A phenylalanine, one of an adjacent pair on a helix, was the most distinctive residue of the site, a surface that mixed nonpolar side chains with serines and charged groups. The target was an HTH gntR-type domain-containing protein from Pseudomonadota, and the binder was a helical minibinder of 85 residues.

Target sequence: MQPFSAKKMRLSDVAYHGLRTAIIKAELLPGSPIDEKECMERLSVGRTPLREALQRLAQEDLLLAVPQRGYFVSSTSATDFFQLQEFRLQAEVWAARLAATRISDAQLDRLAALIEEARAGVEAKRMEIEWHLGIDEEMHKLIAEASGNTYLAQALTRLYALSVRSLYVSRMPVALLFEDLKDMVVIHEALASRDPDKAEAAMQAHLSVSATNLIRPVEPARHARVETRK

Starting binder sequence: SMDNILWAIEGLEEWAENLRANPPNNPVDRFLADVQAEKARVEQVFADGEPGDPEIVEEHRRNLQALKRGYFQLAPLQMAVVMAQ

Predicted complex (target, then binder):
């Protein structure tokens, strides 16, 4: 969850954030239909703000709009997970290269502030995985924004929610994210140096842990048997 | 730090134990064995009184990164279990 100021929020923002959290945590199960009447009651919002929130979530690919049937929570397969990670690697490395020459001093300061926030959370041993994933998501969104390519930033924004849900659903141990602090520092130093090759290498190192390789992916349980590696 | 590395390894052990129980899976068994072997090595570093040695920390950081790659290769199994519900 990203930290936000205590500003007054529109009802569509309340509905958006409430539904987004429920989808990412799989409280609304992948593939299931959205019950709009139930959502209006649970979130204490009317139809118009709910419809706006549903449209935003569909633009992020967290929901699928099906004509005449309504909205469904997007499903994800093992193949989708590997494809998502391999696309992220290429796109985010490129975004880091562009950001190295385009990032503003204010954006560098924002990234430094995120790193200090992450450091405090690691030192305090915060166990809320969604908080740590939120910090990571903010770093990646800031770098995509700093790339100065709005098409690239928009494409990456659509992928972050799916990536976060995948890690949450896979029950990623939170302590794995504590070591990401070192990666964040290296990325910040590379961006501050304004060297595109250093920024690329730092992002590559950060993401390569999750990158697909020549190892064959595990088949989904619904349609496949489990295979050993090789 | 070495304390954070051990904590991450313990998290991976618990994660793999849960994944193995639900259902049986040979790749998970190998991964869990790798996690437990590294856990034992890290515990020995503490027993030898060397958890602050920078070369030893970096060695075990690399080992943790290899385990983290194993997690990502197996994470789709957990996703498939959740999505089949």
């Amino acid at each position: 969850m990203q930290p936000f100021s205590a500003k007054k929020m529109r009802l569509s923002d309340v509905a958006y954030h409430g539904l987004r959290t429920a989808i990412i945590k799989a409280e609304l199960l992948p593939g299931s239909p959205i019950d709009e009447k139930e959502c209006m009651e649970r979130l204490s919002v009317g139809r118009t703000p709910l419809r706006e929130a549903l449209q935003r979530l569909a633009q992020e690919d967290l929901l699928l709009a099906v004509p005449q049937r309504g909205y469904f929570v997007s499903s994800t397969s093992a193949t989708d997970f590997f494809q998502l990670q391999e696309f992220r690697l290429q796109a985010e490395v490129w975004a880091a290269r562009l950001a190295a020459t385009r990032i503003s001093d204010a954006q560098l300061d924002r990234l430094a502030a995120l790193i200090e926030e992450a450091r405090a959370g690691v030192e305090a041993k915060r166990m809320e995985i969604e908080w740590h994933l939120g910090i990571d998501e903010e770093m990646h969104k800031l770098i995509a924004e700093a790339s100065g390519n709005t098409y690239l930033a928009q494409a990456l924004t659509r992928l972050y929610a799916l990536s976060v849900r995948s890690l949450y659903v896979s029950r990623m141990p939170v302590a794995l994210l504590f070591e990401d602090l070192k990666d964040m520092v290296v990325i910040h130093e590379a961006l501050a140096s304004r060297d595109p090759d250093k920024a690329e290498a730092a992002m590559q190192a950060h993401l390569s842990v999750s990158a697909t390789n020549l190892i064959r992916p595990v088949e989904p349980a619904r349609h496949a048997r489990v295979e050993t590696r090789k | 730090s070495m304390d954070n590395i051990l904590w991450a390894i313990e998290g991976l052990e618990e994660w793999a134990e849960n994944l193995r129980a639900n259902p049986p899976n040979n790749p998970v068994d190998r991964f869990l064995a790798d996690v437990q072997a590294e856990k034992a090595r890290v515990e020995q570093v503490f027993a030898d009184g060397e958890p602050g040695d920078p070369e030893i920390v970096e060695e075990h950081r690399r080992n943790l990164q290899a385990l983290k790659r194993g997690y990502f290769q197996l994470a789709p199994l957990q996703m498939a279990v959740v999505m089949a519900q």

All structures and outcomes came from computation, and none was measured experimentally. Each round made one replacement in the baseline, meaning the best design up to that point.

## Round 1: R61Q

With R61Q, predicted binding deteriorated versus the starting design. The replacement removed a positive charge from binder helix 3. Neither version could be placed reliably on the target, so no contact could account for the decline.

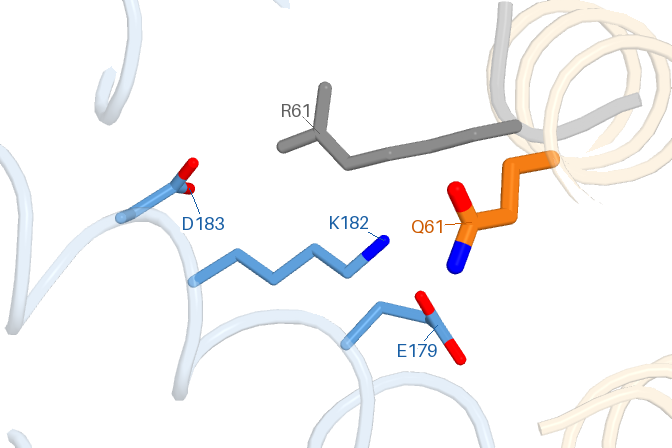
R61Q, with the old side chain in gray, the new one in orange, and target residues E179, K182 and D183 in blue. Each close-up shows one of several predicted models, with close polar atoms joined by dashes; only those that persist from model to model count as bonds in the text.

## Round 2: A80Y

Edited by A80Y, the binder was predicted to bind less strongly. A methyl group near the end of helix 3 became a large aromatic side chain, but the binding geometry remained too uncertain to show whether bulk was the problem.

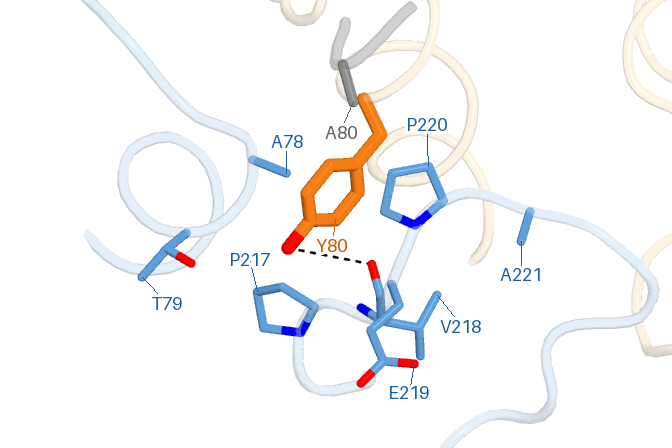
A80Y near target residues A78, T79 and P217 through A221.

## Round 3: Q78W

Introducing Q78W lowered predicted binding. A flexible amide on helix 3 gave way to a broad indole ring, again without a dependable model of the complex to explain the result.

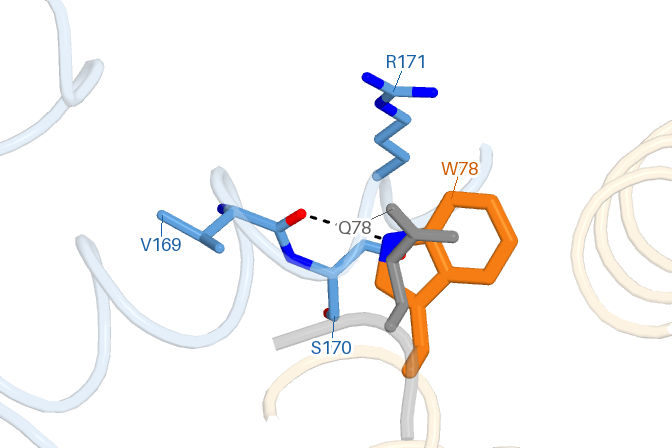
Q78W beside target residues V169, S170 and R171.

## Round 4: F72H

With F72H, computed binding fell below the baseline. Histidine kept a ring at this helix 3 position but made it smaller and more polar. Losing nonpolar surface may have mattered, although the binder's placement was still unresolved.

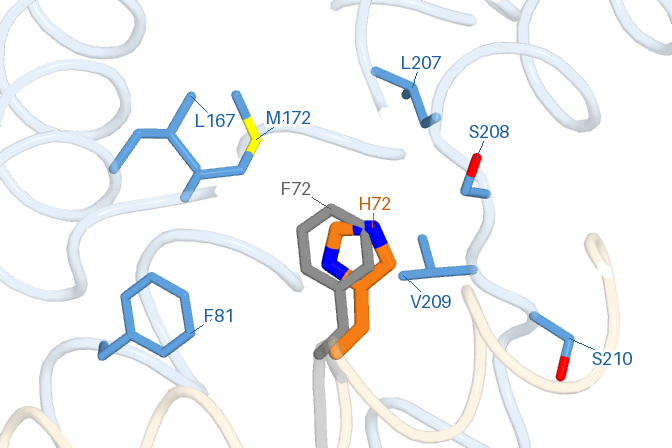
F72H among target residues including F81, L167, M172 and V209.

## Round 5: P23L

Once edited by P23L, the binder was expected to bind far more strongly. The complex could now be modelled with confidence, yet L23, in a binder loop, made no lasting contact with the target. The benefit was therefore probably indirect: proline restricts the backbone, and replacing it may have let the helices settle differently. P23L was carried forward.

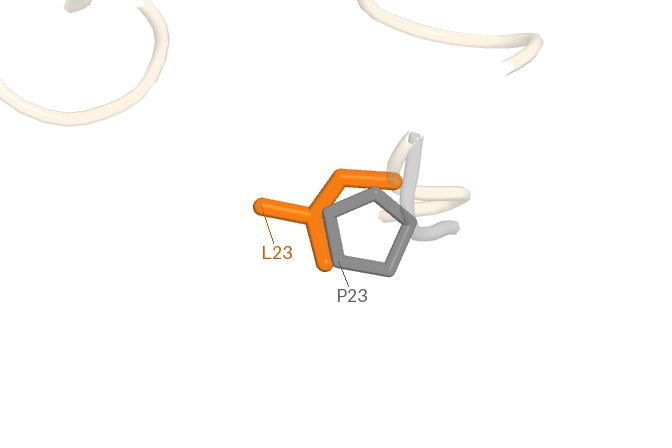
P23L, with no target residue close enough to be drawn.

## Round 6: Q78L

Introducing Q78L sharply lowered predicted binding. Leucine rested against target S170 as glutamine had, but binder V82, a turn farther along helix 3, lost its contact with target R171. A nonpolar side chain may have suited the small, polar serine less well and disturbed the end of the helix.

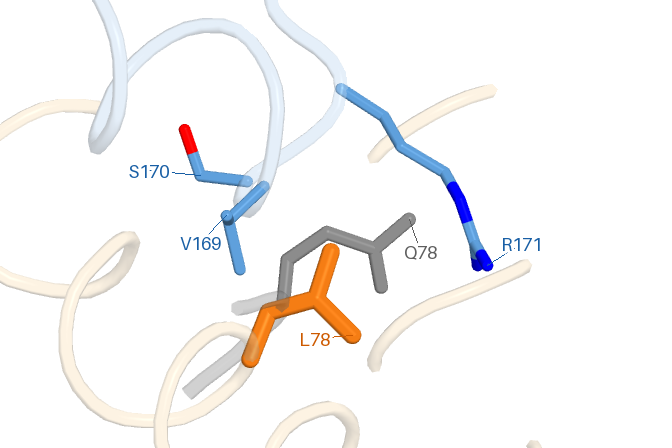
Q78L beside target residues V169, S170 and R171.

## Round 7: Q73S

With Q73S, modelled binding held about steady, and the baseline stayed. On helix 3, glutamine had only grazed target F82 and T212, and the shorter serine still brushed F82. Such light contact apparently left little to lose.

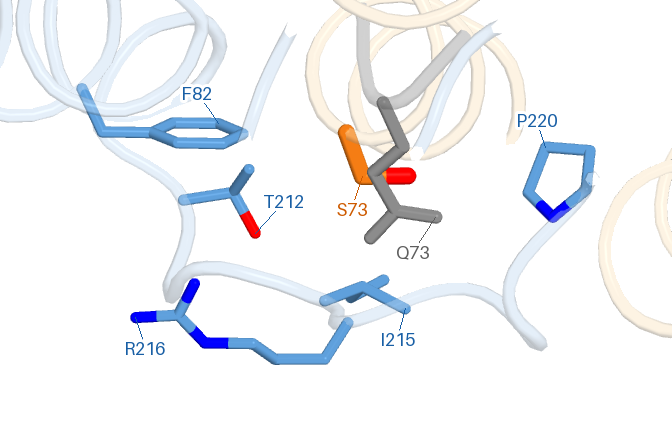
Q73S near target residues including F82, T212 and I215.

## Round 8: A66K

Carrying A66K, the binder was predicted to bind about as strongly as the baseline. Neither alanine nor lysine at this helix 3 position engaged the target consistently, so the added charge seemed to have no partner. It was not kept.

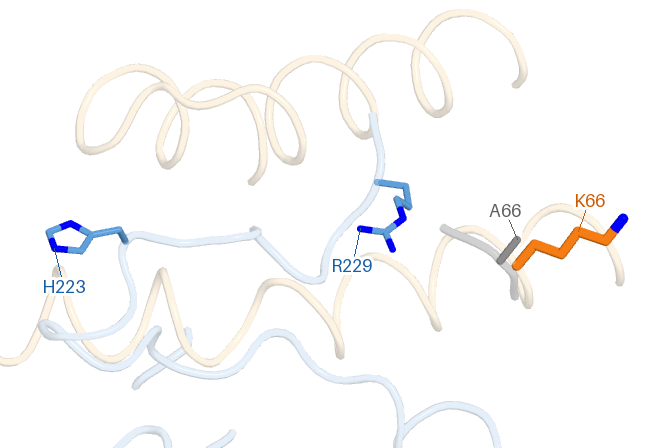
A66K with target residues H223 and R229.

## Round 9: E58D

Introducing E58D left predicted binding essentially intact. E58, on helix 3, had formed a salt bridge with target K182, whereas aspartate, one carbon shorter, held no stable contact. The bridge probably contributed little, as often happens when water competes for both charges. The baseline retained E58.

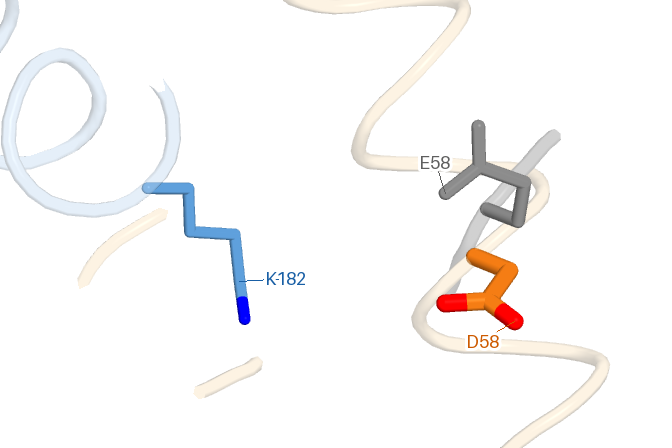
E58D with target residue K182.

## Round 10: Q78T

With Q78T, computed binding deteriorated greatly. Threonine still lay against target S170, but the neighboring binder residue M79 lost its own contact with that serine. Tryptophan, leucine and threonine had now all fared worse than glutamine. Since threonine is polar too, polarity alone seemed insufficient, and glutamine's slender shape and terminal amide may both have mattered.

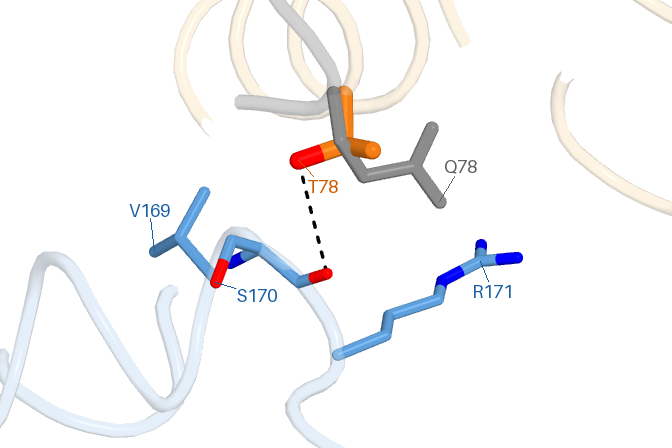
Q78T beside target residues V169, S170 and R171.

## Round 11: M79Y

Edited by M79Y, the binder was expected to bind about as strongly as before. Methionine, on helix 3, had packed against target S166, V169 and S170. Tyrosine kept the first two and traded S170 for T76, while binder Q73 picked up target N213. The changes appeared to balance, and M79 stayed.

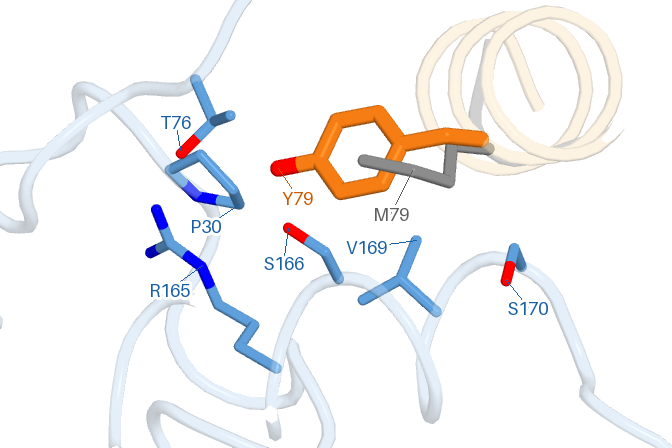
M79Y among target residues including T76, S166, V169 and S170.

## Round 12: P27L

Introducing P27L lowered predicted binding by a large margin. Proline, on helix 2, had made no persistent target contact; leucine reached target V218, and the binder shifted. Binder Q65 gained target V209, but W15 and V82 both lost target R171, and M79 lost target S170. The new packing seemed a poor exchange for the hold on those two residues.

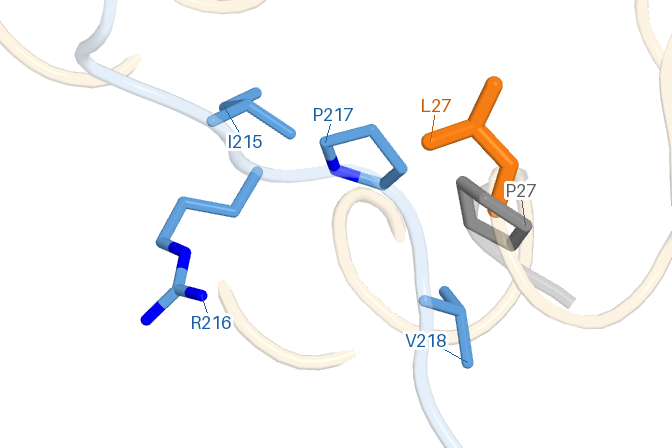
P27L near target residues I215 through V218.

## Round 13: Q73A

With Q73A, modelled binding stayed roughly level with the baseline. Alanine skimmed target F82 and T212, as glutamine had, and also L214. Like the serine before it, this suggested that the amide was dispensable here. The baseline was unchanged.

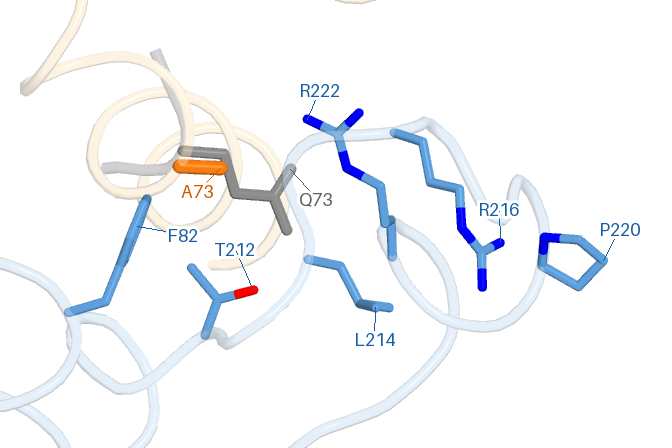
Q73A near target residues including F82, T212 and L214.

## Round 14: N4F

Bearing N4F, the binder was predicted to bind less strongly. Asparagine, on helix 1, had lightly touched target V122, K125, F178 and E179, while phenylalanine settled against F178 alone. Binder W15 also gained a hydrogen bond to the backbone of target R171, and M79 gained target T76. These gains did not explain the decline, though a polar residue may have better suited the charged neighbors of F178.

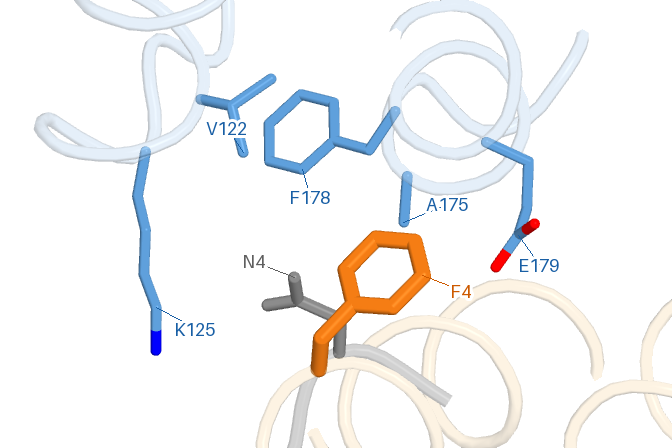
N4F among target residues V122, K125, A175, F178 and E179.

## Round 15: P27D

Introducing P27D raised predicted binding. Unlike proline, aspartate lay against target V218 and E219 and hydrogen-bonded to the E219 backbone, despite being close to that residue's negative charge. The binder shifted, and its M79 gained target T76. Leucine had also removed the proline and reached V218, so the advantage more likely came from the hydrogen bond or from sparing the contacts with target S170 and R171. P27D joined the baseline.

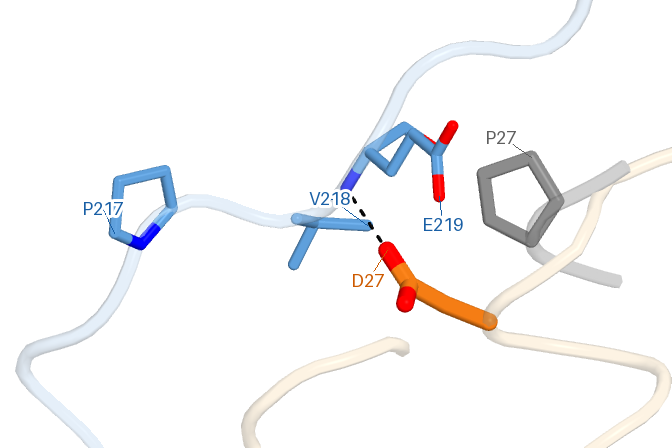
P27D beside target residues P217, V218 and E219.

## Round 16: S1N

With S1N, computed binding held about steady. Serine at the binder's amino terminus had no regular partner, and asparagine only just reached target E179. Binder W7 exchanged target K125 for V174 with no evident net effect, and S1 was retained.

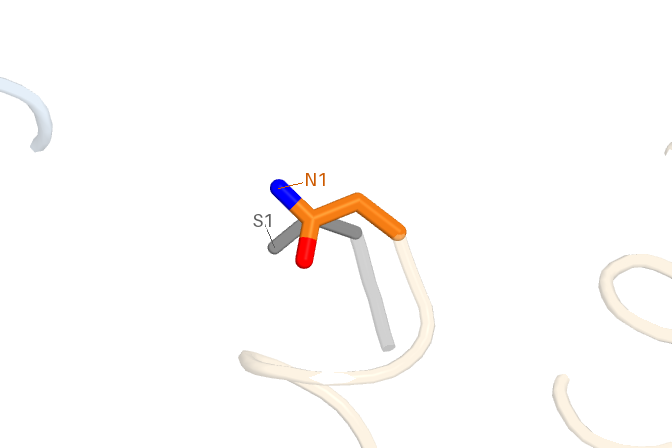
S1N, with no target residue near enough to be drawn.

## Round 17: W7L

Edited by W7L, the binder was expected to bind more strongly. Tryptophan, on helix 1, had spread across target K125, M127, A175 and F178, while leucine touched only K125. The binder repositioned, however, and its N4 now packed against target F178. The smaller side chain may have let the helix sit more comfortably, a reminder that touching more residues need not mean fitting better. W7L was carried forward.

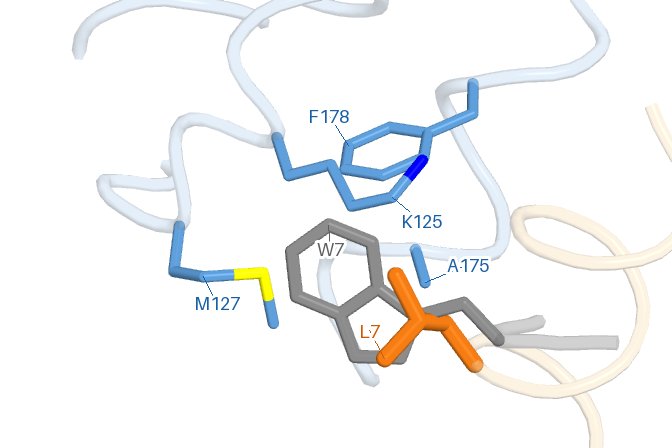
W7L among target residues K125, M127, A175 and F178.

## Round 18: Q73W

Introducing Q73W left predicted binding about the same. In this baseline glutamine rested on target I215; tryptophan added F82 and T212, and the binder moved. Neither shrinking nor enlarging this side chain had made a clear difference, and Q73 stayed.

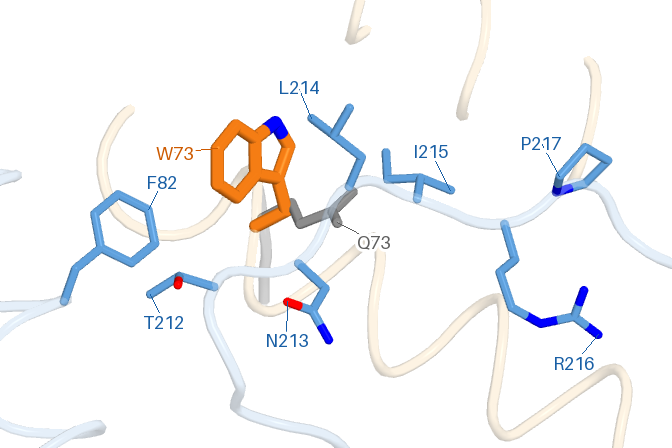
Q73W near target residues including F82, T212 and I215.

## What the target wanted from a binder

The best design combined P23L, P27D and W7L. It was predicted to bind far better than the start, through a confidently modelled interface.

Final binder sequence: SMDNILLAIEGLEEWAENLRANLPNNDVDRFLADVQAEKARVEQVFADGEPGDPEIVEEHRRNLQALKRGYFQLAPLQMAVVMAQ

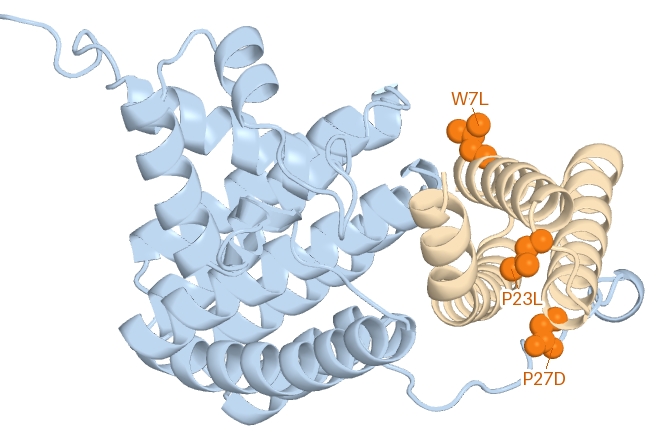
The whole final complex, with the target in pale blue, the binder in pale orange and the side chains that differ from the start as orange spheres.

Binder helix 3 carried most of the interface, and the predictions favored a largely nonpolar face there. F72 lay against target L167, M172, V209 and S210, A75 and P76 met target F81, and M79 covered target F81, S166, V169 and S170. On helix 1, A8 and L12 met target L176. Charged binder residues bordered this packing, with K68, R61 and E58 pairing with target D180, E179 and K182, respectively, although the last bridge appeared dispensable. Several of these positions were never varied, so their preferences rested on the model alone.

Target S170 and R171 seemed especially important. Binder W15 and Y71 hydrogen-bonded to S170, Q78 and M79 packed against it, and W15 and V82 held R171. Every large predicted loss came with a lost contact at one or both of these target residues.

Overall, the predictions favored glutamine at binder position 78, asparagine over phenylalanine at 4, leucine over tryptophan at 7, leucine over proline at 23, and aspartate over proline or leucine at 27. With less structural support, they also favored keeping R61, F72 and A80. Positions 1, 58, 66, 73 and 79 tolerated the replacements tried. What the predictions disfavored most was loosening the hold on target S170 and R171, even in return for new nonpolar contacts elsewhere.